Editing an antibody against a Catellatospora DUF2188 protein

The target is a DUF2188 domain-containing protein from Catellatospora: MQRTVYRVMPAGQKWELREGERVVASHDRKEDLVNQARQTARDSKPSQLVIHDGEGRVEDESTYQDDPFPPAG

The starting antibody Fv, numbered sequentially along each chain: VH: QVQLQQSGPELVRPGASVKISCKASGYSFTENVMNWVKQRPGQGLEWIGWIFPLFGITKYNEKFKGKATLTVDKSSSTAFMQLSSLTSEDSAVYFCATRTNDDETYWGQGTTVTVSS VL: DIVMTQAAFSNPVTLGTSASISCRSSKSLVSDKGKIYLYWYLQRPGQSPQLLIYRVSNRASGVPDRFSGSGSGTDFALRISRVEAEDVGVYYCGQSSHFPTTFGTGTKLELK

All structures and binding effects described here are computed predictions rather than measurements.

What does heavy E104P, in CDR-H3, do to the starting design?

Result: Predicted binding is improved, and the variant becomes the parent, the design on which further edits are made. Neither glutamate nor proline touches the target steadily, and heavy F52 loses its packing against target R7, so the contacts do not explain the gain. Proline may help by restricting the loop's shape.

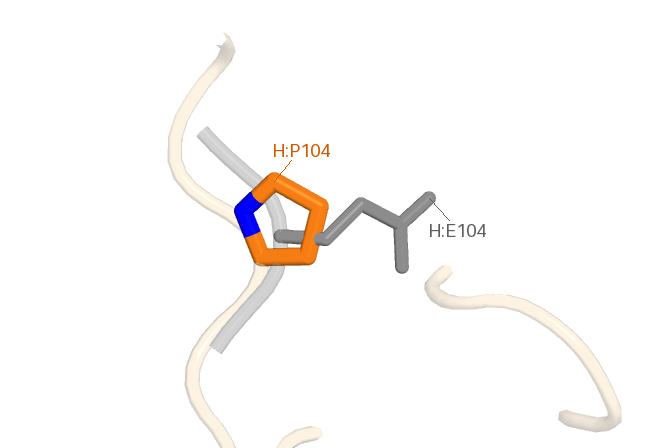
Heavy E104P, with the old side chain gray and the new one orange; target residues, blue in the close-ups, are too distant to appear here. Only one of the repeated predictions is pictured each time, with dashes for its possible hydrogen bonds; the text follows the consensus of the predictions, so the two can differ.

How does heavy R99W, in the same loop, fare?

Result: It is predicted to bind worse and is dropped. The arginine lies against target R57 despite their shared positive charge. Tryptophan keeps that packing and removes the repulsion, so the loss has no obvious explanation in the contacts.

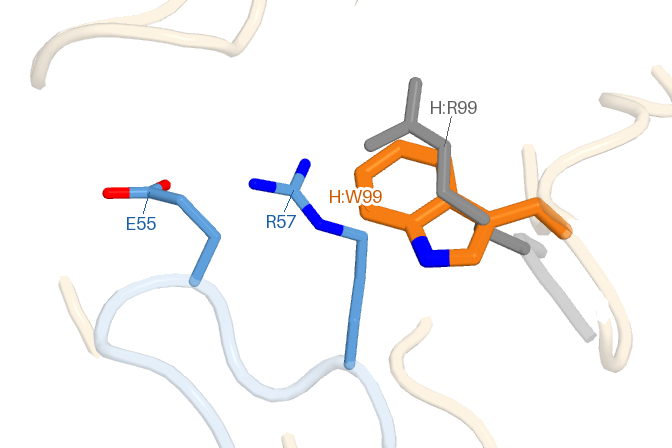
Heavy R99W beside target E55 and R57.

What happens when heavy L54V/I57F, in CDR-H2, is combined with light Y37L, in CDR-L1?

Result: Predicted binding is greatly reduced, and the parent stays. In the parent, heavy L54 grazes target R7 and E21, heavy I57 rests on target M9, and light Y37 lies against target R57. The variant cannot be placed reliably on the target, so its contacts are unknown, and no single edit can be blamed.

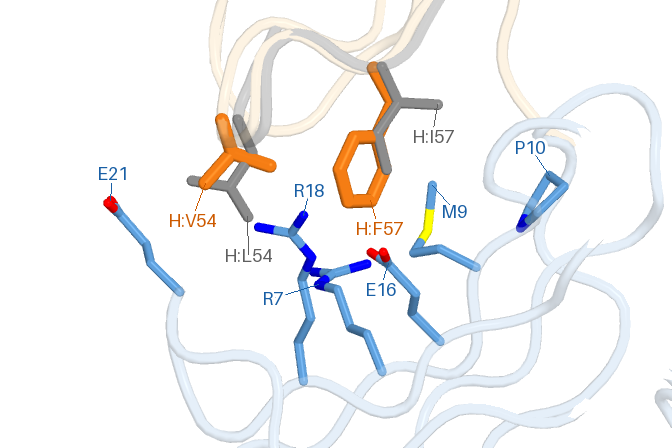
Heavy L54V/I57F laid onto the parent's pose, near target R7, M9, R18 and E21.

What comes of exchanging an acid for its amide with heavy D102N, in CDR-H3?

Result: The modelled interface improves, and the edit is carried forward. Aspartate has no stable contact, whereas asparagine packs against target R57 and V58 and hydrogen-bonds to the V58 backbone. The neutral amide, which can both donate and accept hydrogen bonds, probably suits this stretch of backbone better. Heavy R99 also trades its packing against target R57 for a hydrogen bond to the backbone of target E55.

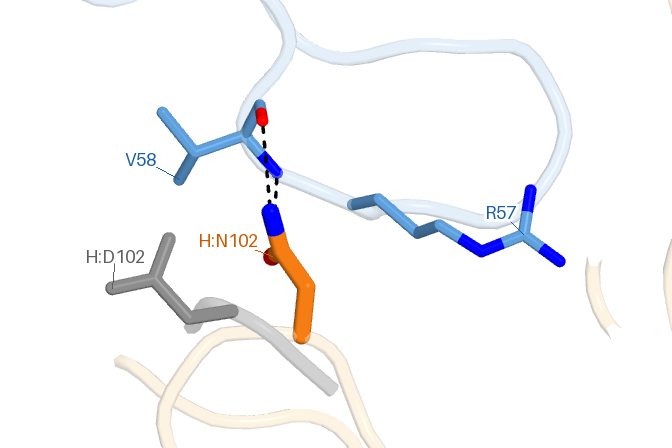
Heavy D102N with target R57 and V58.

How does the design respond to heavy L54N, which puts a polar group in CDR-H2?

Result: The calculation strongly disfavors it, so leucine stays. Leucine only brushes target R7 and E21, and asparagine brushes E21 alone. So small a change in contact does not account for the size of the loss, though leucine may support the shape of its own loop.

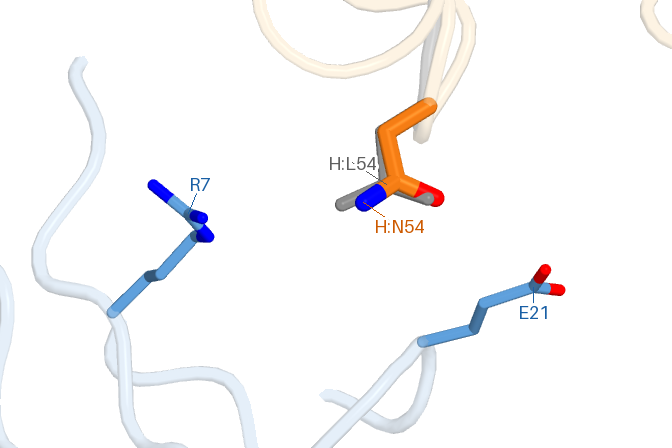
Heavy L54N near target R7 and E21.

What about heavy W50K/N102Y together with light F99D, spanning CDR-H2, CDR-H3 and CDR-L3?

Result: The set is predicted to be very harmful and is discarded. In the parent, heavy W50 covers target E55 and G56 and hydrogen-bonds to E55, heavy N102 engages target R57 and V58, and light F99 skims target E55. No dependable pose emerges for the variant. Losing the tryptophan ring, replacing the amide or bringing an acid near target E55 could each contribute.

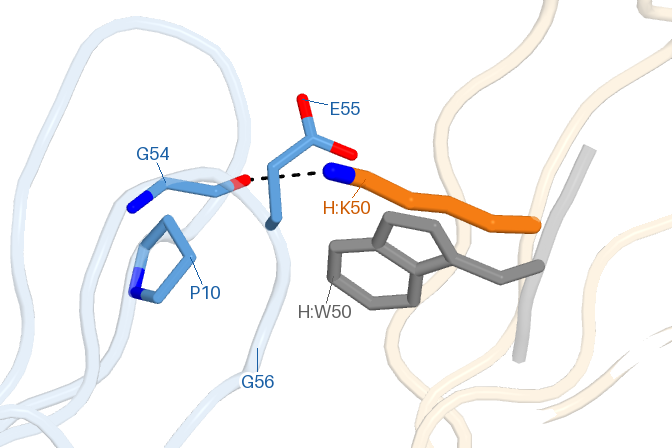
Heavy W50K with target P10, G54, E55 and G56.

What does adding a hydroxyl through heavy F52Y, in CDR-H2, do?

Result: Predicted binding is reduced, and phenylalanine is retained. Both rings sit against target M9 and H52, and tyrosine adds a hydrogen bond to target R7. The contacts alone do not explain the loss; perhaps the bond fails to repay the cost of stripping water from the hydroxyl.

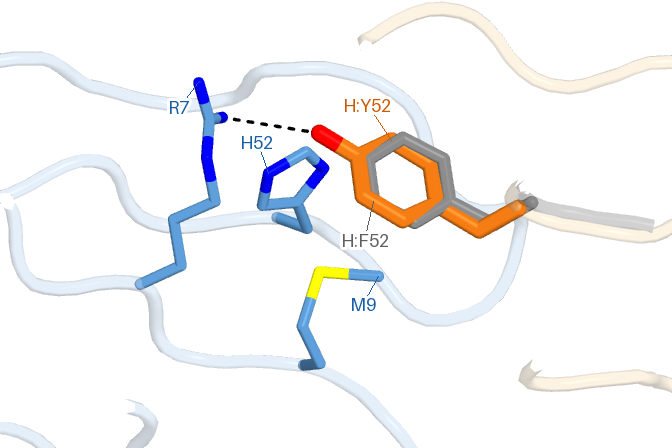
Heavy F52Y with target R7, M9 and H52.

How does a charged side chain, introduced by heavy L54R, compare with leucine?

Result: The variant is predicted to bind worse and is set aside. Leucine's glancing contacts with target R7 and E21 give way to a positive charge close to R7. Repulsion may contribute, but neutral asparagine fares poorly here too, which suggests that leucine itself supplies something useful.

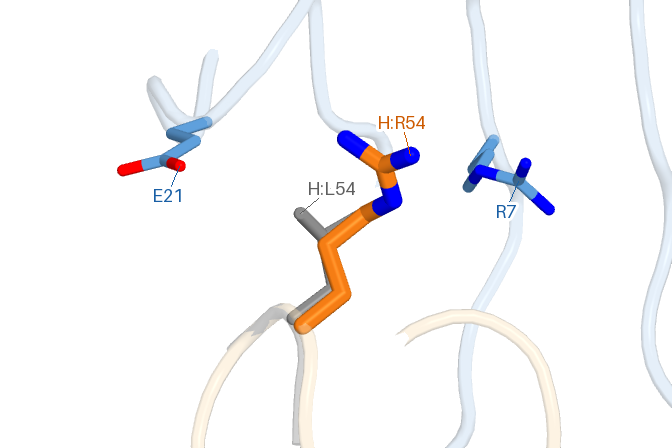
Heavy L54R near target R7 and E21.

What follows from light Y37T, in CDR-L1?

Result: Predicted binding is sharply reduced, and tyrosine stays. Its packing against target R57 is part of the parent's interface, while the threonine variant has no trustworthy placement. A broad aromatic ring is a good partner for arginine, and threonine is probably too short to substitute.

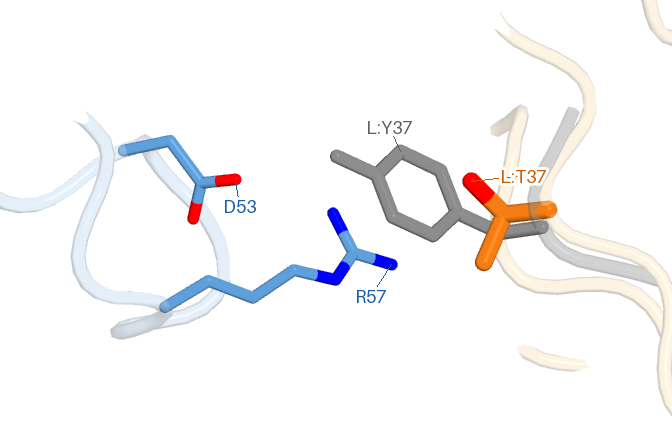
Light Y37T laid onto the parent's pose, near target D53 and R57.

What does heavy N102T, a swap between polar residues in CDR-H3, change?

Result: The modelled interface deteriorates, so the parent keeps asparagine. Threonine still touches target V58 but loses both the hydrogen bond to its backbone and the packing against target R57. Taken with the aspartate comparison, this suggests that the position needs the reach and bonding pattern of the amide.

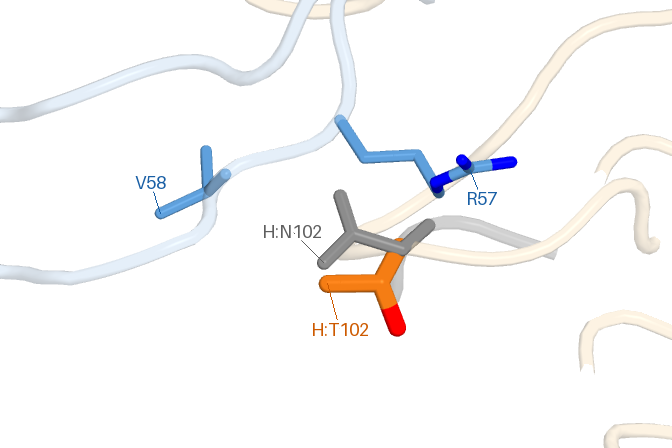
Heavy N102T with target R57 and V58.

How is the extra methyl group of light S96T, in CDR-L3, received?

Result: Predicted binding is essentially unchanged, and the edit is not adopted. Both residues use their backbone to hydrogen-bond to target R57, and threonine adds another hydrogen bond to it. Light F99 also settles against target E55, and the charge of heavy R99 no longer sits close to target R57. These apparently attractive changes bring no clear net gain.

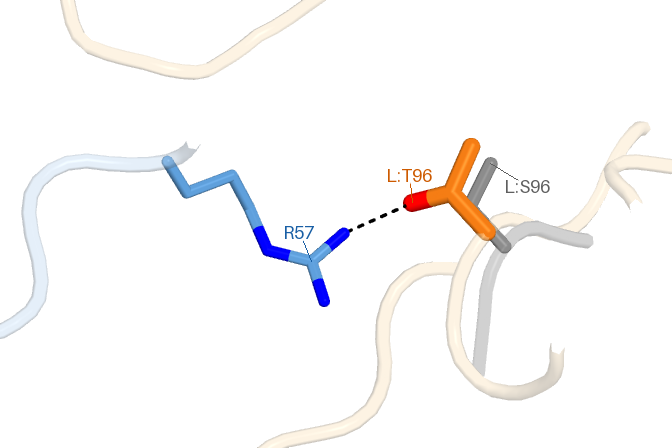
Light S96T beside target R57.

What is the effect of heavy K59P, in CDR-H2?

Result: It is predicted to bind far worse, and lysine remains. Lysine lies along target E55, forms a salt bridge with it and hydrogen-bonds to the backbone of target G54. Proline makes no lasting contact, and heavy W50 loses a hydrogen bond to target E55, although light F99 gains packing there. The broken polar network is the likely cause, and proline may also distort the binder's backbone.

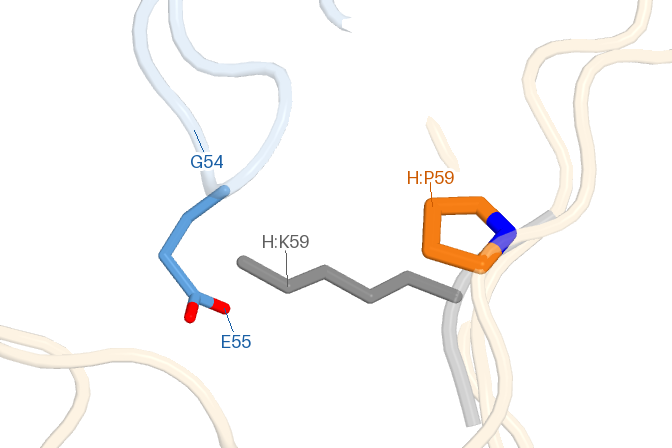
Heavy K59P with target G54 and E55.

How do heavy G56A/T100E and light F99H, in CDR-H2, CDR-H3 and CDR-L3 respectively, fare together?

Result: The combination is favored by the calculation and becomes the parent. Neither heavy position contacts the target steadily before or after, and light H99 only skims target E55, as phenylalanine does. The contacts leave the gain unexplained, and none of the edits can be credited individually.

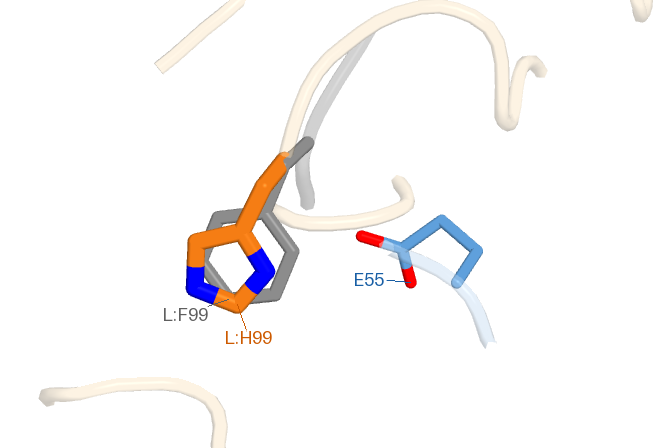
Light F99H beside target E55.

What happens with heavy W50N/I57R/R99H, across CDR-H2 and CDR-H3?

Result: These edits are predicted to be highly harmful and are not kept. In the parent, heavy W50 spreads over target P10, E55 and G56 and hydrogen-bonds to both the backbone and side chain of E55. Heavy I57 meets target M9, and heavy R99 bonds to the backbone of target E55. The variant's pose is too uncertain to read. Lost nonpolar packing is a plausible cause, but the trial cannot separate the edits.

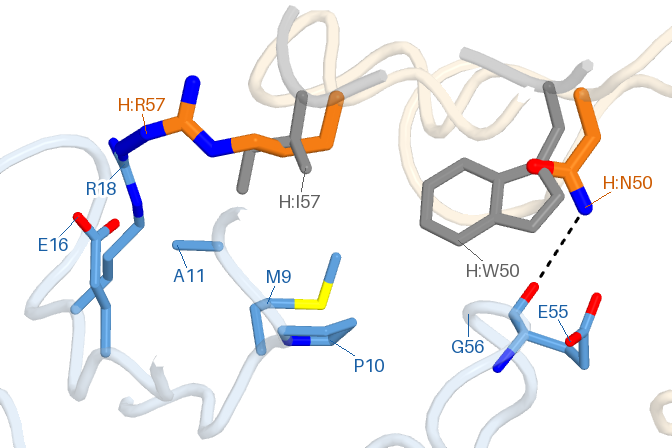
Heavy W50N/I57R with target residues including M9, P10, E55 and G56.

What does a hydroxyl do when added through heavy F55Y, in CDR-H2?

Result: It is predicted to be harmless but no real help, so the parent stands. Either ring nestles among target R7, M9, R18, G20 and E21, and tyrosine adds a hydrogen bond to the G20 backbone. The shared aromatic packing appears to matter more than the added bond.

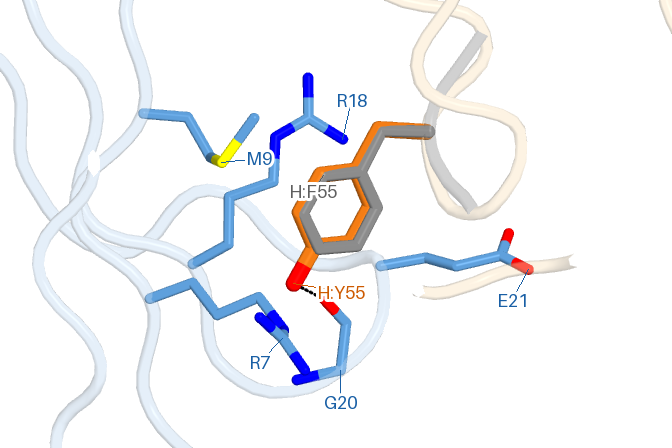
Heavy F55Y among target R7, M9, R18, G20 and E21.

The best design overall carries heavy G56A/T100E/D102N/E104P and light F99H. It is predicted to bind far better than the start, and its interface is modelled with confidence.

Its sequence is: VH: QVQLQQSGPELVRPGASVKISCKASGYSFTENVMNWVKQRPGQGLEWIGWIFPLFAITKYNEKFKGKATLTVDKSSSTAFMQLSSLTSEDSAVYFCATRENNDPTYWGQGTTVTVSS VL: DIVMTQAAFSNPVTLGTSASISCRSSKSLVSDKGKIYLYWYLQRPGQSPQLLIYRVSNRASGVPDRFSGSGSGTDFALRISRVEAEDVGVYYCGQSSHHPTTFGTGTKLELK

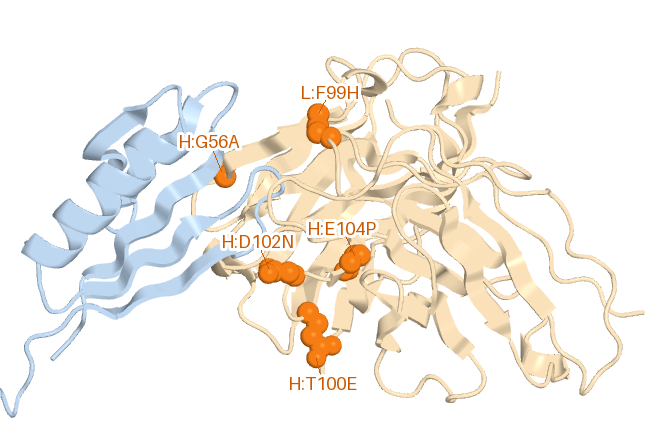
The whole final complex, with the target pale blue, the binder pale orange and the side chains that differ from the start as orange spheres.

The predictions favor a binder that holds the target's G54 to V58 loop with both rings and polar groups. Heavy K59 supplies a positive partner for target E55, heavy N102 an amide for the backbone of target V58, and light Y37 an aromatic face for target R57, which the backbone of light S96 also engages. Arginine is preferred to tryptophan at heavy 99, despite the nearby like charge. Heavy W50 covers the same loop and seems worth keeping, although it is only ever replaced alongside other edits.

Around target M9, the favored design presents nonpolar side chains: phenylalanine at heavy 52, phenylalanine or tyrosine at heavy 55, and isoleucine at heavy 57, the last never edited alone. Salt bridges from heavy E31 to target R7 and from heavy K74 to target E21 flank this patch, though their worth is untested.

The calculations argue against polar replacements for heavy L54, proline at heavy 59, and threonine at light 37 or heavy 102. They do not reliably reward an extra hydrogen bond, yet they can favor CDR edits that make little or no contact with the target.